# Antibody mutations against a Pseudomonadota nucleotidyltransferase

The target is a nucleotidyltransferase family protein from Pseudomonadota: MQDRFFADILTNRHNRAILERWPSLALPDGWLVAGCLFQTVWNLHSGHAPEAGIKDYDLFYFDTTDTSAAAERQVQARVSDALGDLGITVEVSNQARVHLWYESYFGEPYAALRNSREGIDRFLVPATCVGVRPGELYAPNGLEQLYEGVLTMNPRTPHRELFLKKAESYRSRWPWLRVVF

The starting Fv, numbered sequentially along each chain: VH: QVQLQQSGPGLVKPSQTLSLTCGISGDSVASPRDTWNWLRQSPSRGLEWLGRTAYEPRWKNDYAVSMKSRITINPDTSRNQFSLQLNSVTPEDTAVYYCARAQKIMPDDDRRLFDVWGRGTLVTVSS VL: QSVLTQPPSASGTPGQRVTISCSGSSSIIGGSDVNWYQQVPGKPPKLLIYYDSIRLSGVSDRFSGSKSGTSASLAISGLQSEDEADYYCEAEDTSLNAVVFGGGTKLTVL

Folding the sequences together gives this model.
């Protein structure tokens, strides 16, 4: 299943370009994550172009040496410049600083993460908890739900209202997806 | 932490161009998570969105349909600011003008929230 | 431009519950999450509720939001004198790539 997943996500020319340029991005504990990966798979299942409707390409990194917003903006600027010719929106996120802003928006405590993989663990839907870097997949919940199109609430991120809104957004684009309670 | 500083004249004559500037501290005008917006507020029209600029990774502007023929919003990365120009003003353009940031909370969000606002600038259009 | 319709005023007495509606077309209210803002006189708007129903951290649990069909609602329970303000709903019109605000509701606490 891992080989199939890599073959599928690489049909998306932007995923391919990002992964080919990976060393130049110099992202500590870097991962290409979530949206651009699972949306490509769902597009292919639906007979759509791999890139169809994908707004953002998300990159996680983990750097405790400077967790300031200013440092994250410097990494963002560098990555945007390195990928600027692709004409896509690329967003970076230092997983070492999520706990510094999360509670101010969600009202819930958030433990400091130990690496980028722990950030991937916490997407709203387990099927979307996926990340890649050259030659490596991280899928803590496997790939079965992703390929079957099963949308469940992640017990690590039990925000029922947000989950339902995200699931409905996905189903509006891919009607074959199923919400399972 | 993030602050928006508005500047510009408070009095503009009819048919002239209204020009305002919004300086940003604690954030970057080129951040892909953000859009940089101009709004206005008057007793007769309430709160009205005029337009925005965003870096994606080229600059993209969106304007209210009612404003498209008269409005320009320009980012300035070297000064970390963005401006509003509204041409051919009339007394109906008298309002308090706000600049505001709209930001994504999570990377996978489709929606931005107006979480930081300037203090507002009253602009009067009168002869 | 498309209109989000709010009642121009609302009132209640301390301790009561008040509800402010926001109505629009299915292409706006049905197609976009609704945010709510509070504006105290002399200050810019302040975000209260986002994604139809999620309270921003620090906002009292007396405030709640909901959406059904082409109508969104802001409810304030246990009404207090400091709740007296203007309230605005906001959504995106994705067909126009434009932001739309409701006309605002002036809440008076009697």

All structures and binding effects here are computed predictions, with nothing measured.

## The light CDR2 edge and heavy CDR3

The first candidate combines heavy Arg58 to Gln and Gln103 to Val with light Ile28 to Leu and Ile54 to Phe. Gln103 hydrogen-bonds to target Tyr105, Ile54 rests against target Glu161 and Leu162, and the other two have no lasting contact. Predicted binding is essentially unchanged, so the starting design remains the template. Phe54 covers the same patch and Val103 only grazes Tyr105, suggesting that the glutamine's hydrogen bond is dispensable.

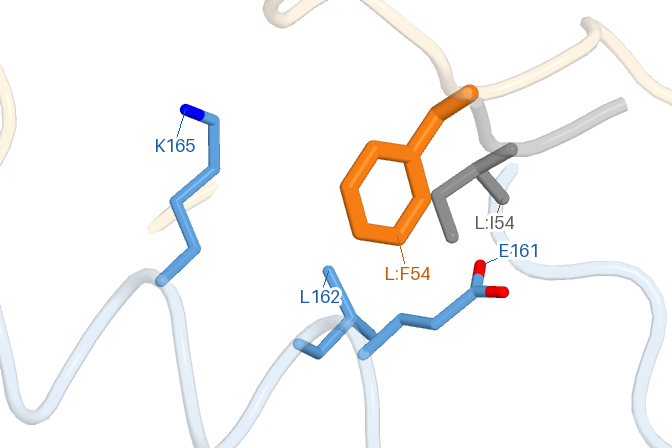
Light Ile54 to Phe beside target Glu161, Leu162 and Lys165, with the old side chain gray, the new one orange and the target blue. Throughout, dashed lines are the polar contacts of just the one model drawn; the text counts only contacts that most of the models share.

Next come heavy Glu56 to Arg and Pro107 to Arg. Glu56 brushes target Thr89, while Pro107 sits loosely by target Asp56, Asp58, Phe60 and Glu91. The pair is predicted to improve binding and becomes the template. Arg107 lies against target Asp58, Phe60 and Phe123, with a backbone hydrogen bond to Lys166; Arg56 only skims target Asp56 and Thr89. Added positive charge probably suits this acidic region, and arginine's long side chain can reach the aromatic rings.

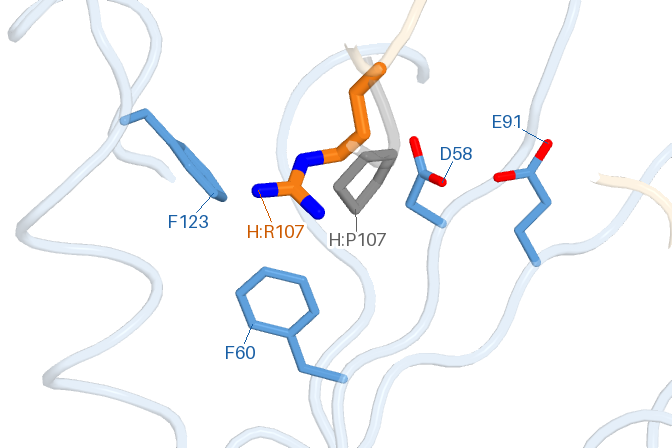
Heavy Pro107 to Arg among target Asp58, Phe60, Glu91 and Phe123.

Heavy Ile105, nestled against target Tyr105 and Phe106, goes to Trp, while light Ile54, on target Glu161 and Leu162, goes to Gly. The predicted effect is strongly negative. Trp105 keeps both aromatic partners, but Gly54 loses touch with the target. Lost hydrophobic cover over Leu162 is a plausible cause, although tryptophan's bulk could contribute.

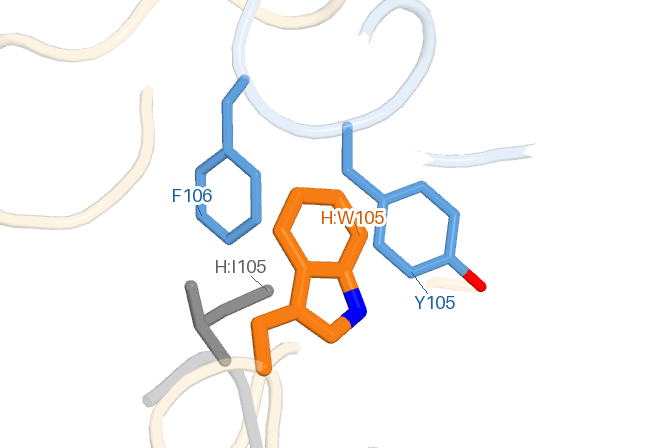
Heavy Ile105 to Trp next to target Tyr105 and Phe106.

Another candidate pairs heavy Ala54 to Lys, at a site without steady target contact, with light Ile54 to Phe, again over target Glu161 and Leu162. The predicted effect is neutral, and the template stands. Lys54 finds no partner, while Phe54 preserves the isoleucine's contacts. Either large hydrophobic residue seems adequate at light 54.

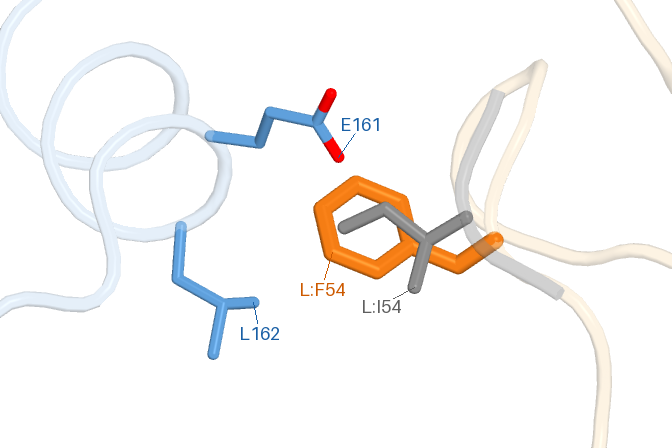
Light Ile54 to Phe against target Glu161 and Leu162.

## Heavy CDR1 and light CDR2

Heavy Asp27 to Phe and Arg33 to Thr arrive with light Ile54 to Asn and Leu56 to Pro. In the template, Asp27 grazes target Arg73, Arg33 forms a salt bridge with target Glu91, Ile54 covers target Glu161 and Leu162, and Leu56 leans on target Tyr105. Together they are predicted to impair binding severely. The complex cannot be modelled reliably, so the new contacts are unknown. Removing a charge pair and hydrophobic packing at once may be too much.

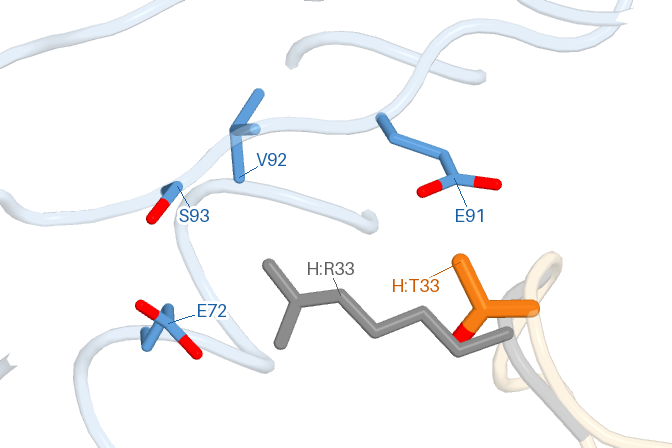
Heavy Arg33 to Thr, overlaid on the template's pose, with target Glu72, Glu91, Val92 and Ser93.

The following set is heavy Asp27 to Tyr and Ser28 to Asn, plus light Ser53 to Thr and Ile54 to Ser. The heavy residues brush target Arg73, Ser53 brushes target Glu161, and Ile54 sits on Glu161 and Leu162. The predicted effect is again sharply negative, with no trustworthy binding orientation. Shrinking light 54 is a recurring suspect, but this candidate and the previous one also share an aromatic at heavy 27.

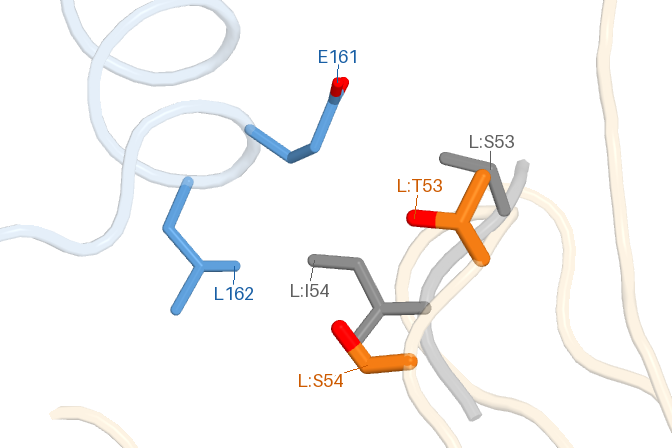
Light Ile54 to Ser and Ser53 to Thr near target Glu161 and Leu162.

## Heavy CDR3 and its neighbors

Here the mutations are heavy Ile105 to Tyr, Asp110 to Ser and Asp115 to Asn, with light Leu56 to Tyr. Ile105 touches target Tyr105 and Phe106, and Asp110 pairs with target Lys55. Asp115 hydrogen-bonds to target Tyr105, which Leu56 also contacts. Predicted binding hardly moves, and the template is kept. The new heavy tyrosine retains both aromatic neighbors, Ser110 stays against Lys55 without a salt bridge, and Asn115 and light Tyr56 only skim target Tyr105. A new salt bridge from heavy Asp109 to target Lys166 may offset the losses.

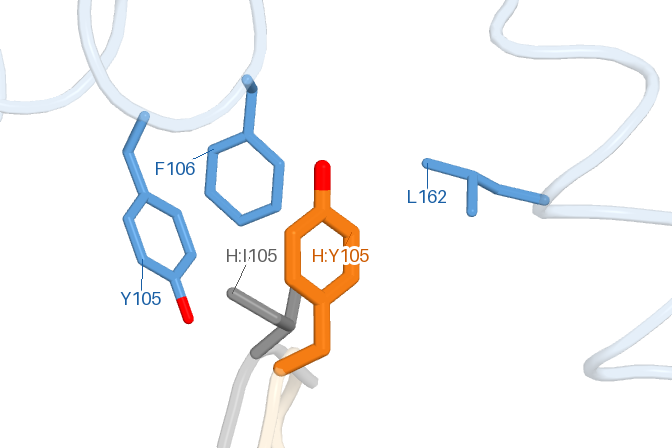
Heavy Ile105 to Tyr with target Tyr105, Phe106 and Leu162.

An all-heavy candidate carries Pro57 to Gly, Met106 to Trp, Arg107 to Val and Asp108 to Gly. Pro57 rests on target Gly87 and Ile88, Met106 on target Leu162, and Arg107 on target Asp58, Phe60 and Phe123. Asp108 hydrogen-bonds to target Gln39 but lies near the like-charged Asp58. This combination is predicted to impair binding. Both glycines make only faint contact, Trp106 turns toward target Tyr102 and Phe106, and Val107 loses Phe123 and the backbone bond to Lys166. Looser packing is a likely cause, though no mutation is isolated.

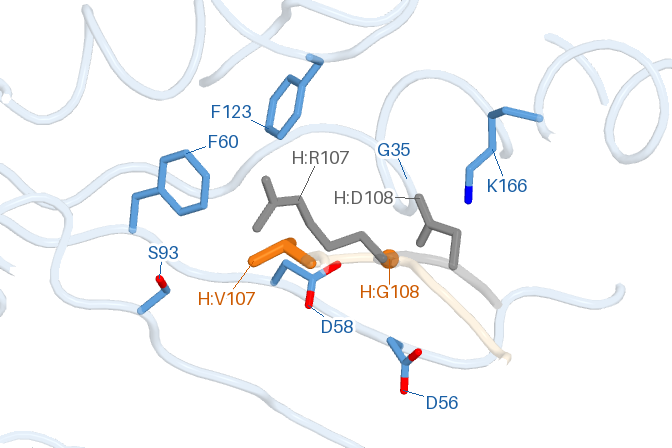
Heavy Arg107 to Val and Asp108 to Gly near target Asp56, Asp58, Phe60, Phe123 and Lys166.

Heavy Met106 to Trp returns alongside heavy Asp115 to Gly, replacing the residues that contact target Leu162 and hydrogen-bond to target Tyr105, respectively. A large negative effect is predicted. Trp106 reaches target Phe106, Leu124 and Leu162, while Gly115 touches nothing consistently. Heavy Asp108 and Asp109 gain salt bridges to target Lys166, but heavy Arg107 loses its backbone bond there and heavy Arg33 its bridge to target Glu91. The indole may fit only by displacing the loop.

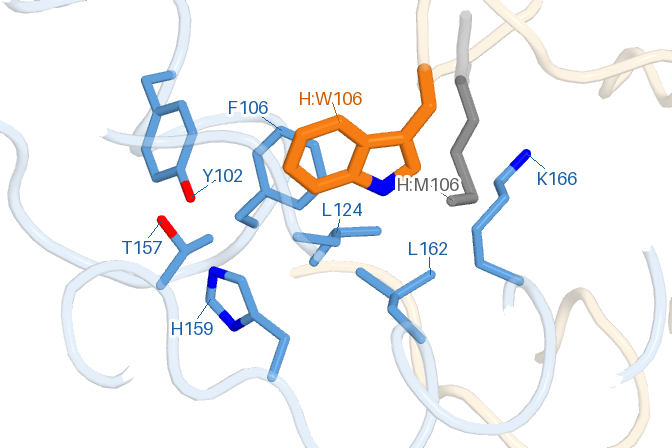
Heavy Met106 to Trp amid target Tyr102, Phe106, Leu124, Leu162 and Lys166.

Then come heavy Gly26 to Gln, Arg56 to Leu, Met106 to Gln and Asp110 to Trp. Gly26 makes a backbone hydrogen bond to target Arg73, Arg56 skims target Asp56 and Thr89, Met106 meets target Leu162, and Asp110 bridges to target Lys55. These are predicted to impair binding greatly. Gln26, Leu56 and Gln106 make only glancing contacts, Trp110 has no steady partner, and heavy Arg107 leaves target Asp58 and Phe60. Polar glutamine probably suits the hydrophobic surroundings of heavy 106 poorly, but it is one of several suspects.

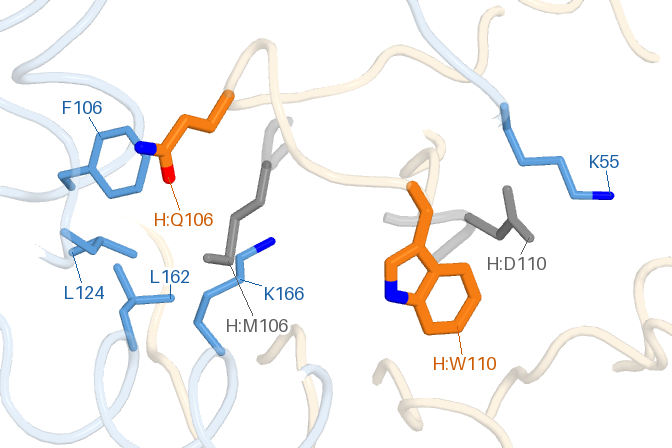
Heavy Met106 to Gln and Asp110 to Trp with target Lys55, Phe106, Leu124, Leu162 and Lys166.

Heavy Ser28, just within reach of target Arg73, goes to Gln, and heavy Met106, against target Leu162, goes to Trp. The predicted effect is markedly negative. Gln28 remains peripheral, whereas Trp106 swings to target Tyr102 and Phe106. Heavy Arg107 loses its backbone bond to target Lys166, and heavy Asp110 its packing with target Lys55. Since every Trp106 candidate fares worse, excess bulk here is the simplest inference.

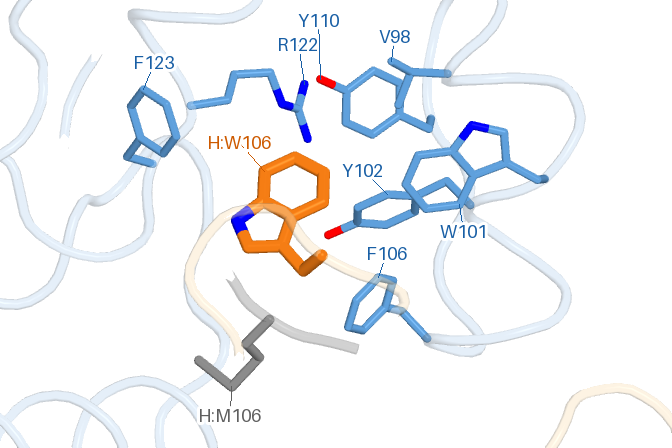
Heavy Met106 to Trp near target Trp101, Tyr102, Phe106 and Phe123.

## The heavy loops and light CDR1

Heavy Arg33 to Tyr is combined with heavy Asp108 to Ser. Arg33 is salt-bridged to target Glu91, and Asp108 hydrogen-bonds to target Gln39 while sitting close to Asp58. The pair is predicted to impair binding badly, and the modelled arrangement is too uncertain to read contacts from. As with Thr33 earlier, losing the positive charge beside Glu91 is a reasonable suspicion.

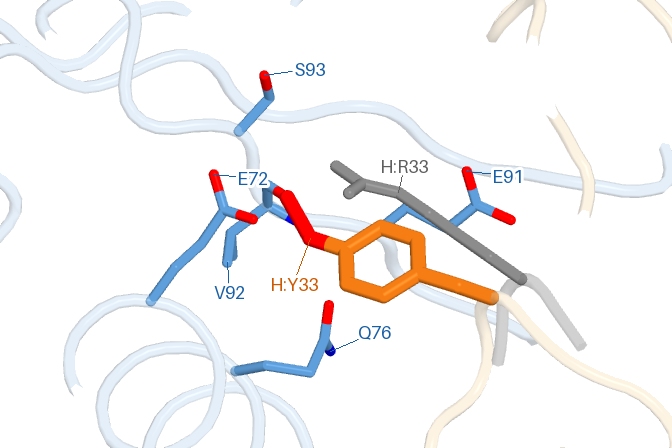
Heavy Arg33 to Tyr with target Glu72, Gln76, Glu91, Val92 and Ser93.

The next candidate has heavy Ser31 to Tyr, Tyr55 to Lys, Gln103 to Val and Met106 to Leu. Ser31 and Tyr55 lack steady contacts, Gln103 hydrogen-bonds to target Tyr105, and Met106 lies against target Leu162. The predicted effect is positive, and all four enter the template. Tyr31 hydrogen-bonds to target Glu72 and lies along Arg73 and Gln76, while Leu106 meets target Phe106 and Lys166. Lys55 stays out of contact and Val103 grazes Tyr105. The tyrosine's added surface and leucine's compact hydrophobic shape are the likeliest contributors.

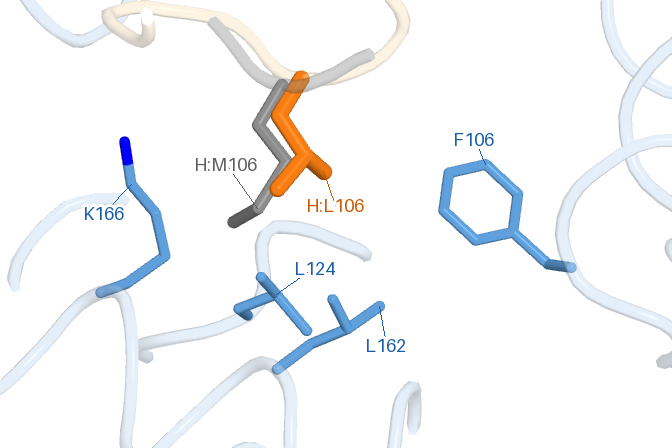
Heavy Met106 to Leu among target Phe106, Leu124, Leu162 and Lys166.

Heavy Asp27, which brushes target Arg73, goes to Ser, and light Asp33, salt-bridged to target Lys165, goes to Glu. No real change in binding is predicted, so neither is adopted. Ser27 still skims Arg73, but Glu33 loses Lys165 despite keeping its charge. That bridge may matter little, or closer packing of heavy Val103 against target Tyr105 may compensate.

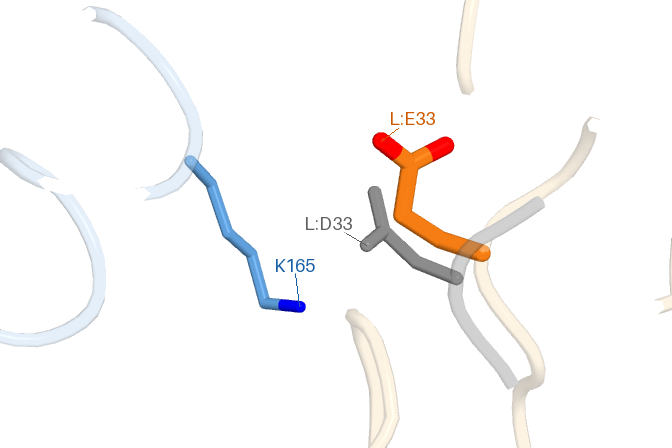
Light Asp33 to Glu beside target Lys165.

A further set brings heavy Arg33 to Lys, Thr35 to Ser, Ala54 to Tyr and Asp108 to Gly. Arg33 bridges to target Glu91, while Thr35 and Ala54 have no lasting contact. Asp108 hydrogen-bonds to target Gln39 and Lys166 but lies near the acidic Asp56 and Asp58. This candidate is predicted to improve binding and takes over as the template. Lys33 stays against Glu91 without the salt bridge, Ser35 and Tyr54 find no partners, and Gly108 only brushes the target. Heavy Asp27 and Tyr31 gain polar contacts with target Arg73. Relief of charge repulsion may help, although removing Asp108 did not rescue the two earlier combinations that included it.

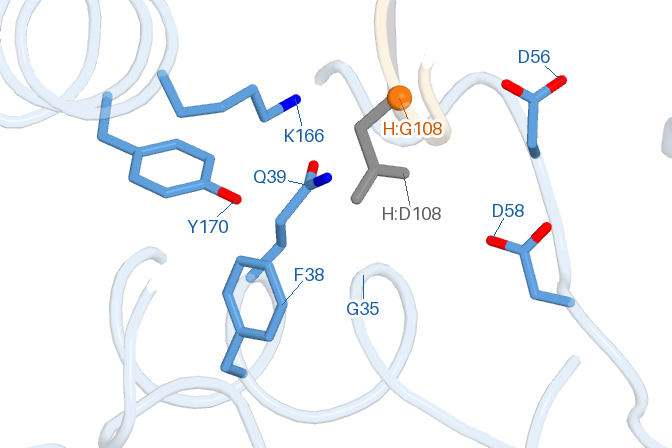
Heavy Asp108 to Gly near target Gln39, Asp56, Asp58, Lys166 and Tyr170.

Heavy Tyr31 to Thr, Lys33 to Arg, Arg56 to Glu and Arg107 to Met are tried together. Tyr31 lies along target Arg73 and Gln76, and Lys33 against target Glu91. Arg56 by now forms salt bridges with target Asp56 and Glu91, and Arg107 contacts target Asp58, Phe60 and Phe123. The predicted effect is strongly negative. Thr31 scarcely reaches Arg73 and Glu56 loses the bridges, whereas Arg33 and Met107 keep their predecessors' contacts. The likely costs are the missing ring and less positive charge facing an acidic surface.

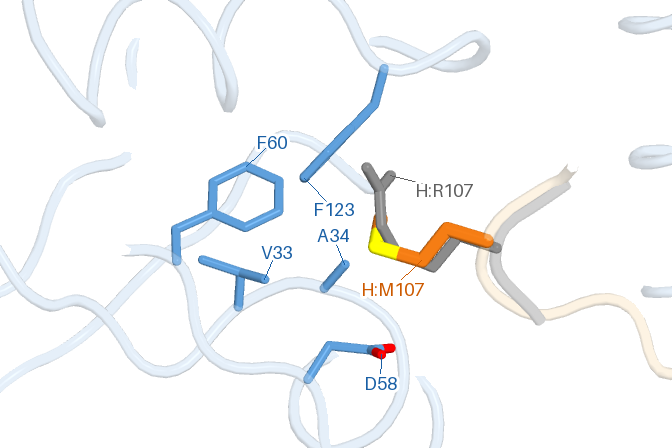
Heavy Arg107 to Met against target Asp58, Phe60 and Phe123.

## The whole interface

The best design is the template established by the set containing Lys33 and Gly108. It is predicted to bind far better than the start, with a confidently modelled interface. Its mutations, all heavy, are Ser31 to Tyr, Arg33 to Lys, Thr35 to Ser, Ala54 to Tyr, Tyr55 to Lys, Glu56 to Arg, Gln103 to Val, Met106 to Leu, Pro107 to Arg and Asp108 to Gly.

Its sequences are: VH: QVQLQQSGPGLVKPSQTLSLTCGISGDSVAYPKDSWNWLRQSPSRGLEWLGRTYKRPRWKNDYAVSMKSRITINPDTSRNQFSLQLNSVTPEDTAVYYCARAVKILRGDDRRLFDVWGRGTLVTVSS VL: QSVLTQPPSASGTPGQRVTISCSGSSSIIGGSDVNWYQQVPGKPPKLLIYYDSIRLSGVSDRFSGSKSGTSASLAISGLQSEDEADYYCEAEDTSLNAVVFGGGTKLTVL

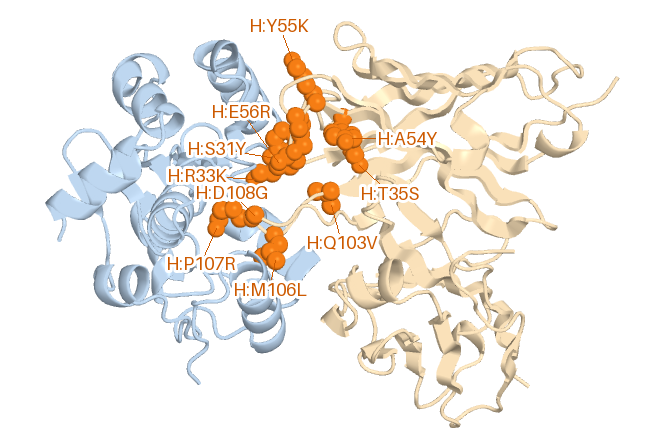
The final complex, with the target pale blue, the binder pale orange and side chains that differ from the start as orange spheres.

Because mutations came in groups, individual preferences remain inferences. The predictions favor positive side chains at heavy 33, 56, 104 and 107, facing target Asp56, Asp58 and Glu91, with enough length at 107 to reach Phe60 and Phe123. Nearby, they favor glycine over aspartate at heavy 108, at least in this background.

They also favor hydrophobic cover for target Tyr105, Phe106 and Leu162: Ile or Tyr at heavy 105, Leu or Met at heavy 106, and Ile or Phe at light 54. Tyrosine at heavy 31 extends the interface onto target Arg73 and Gln76. The salt bridges to target Lys55 and Lys165 appear more negotiable.

The choices to avoid, on these predictions, are Trp or Gln at heavy 106, small or polar residues at light 54, and loss of positive charge at heavy 33 or 56.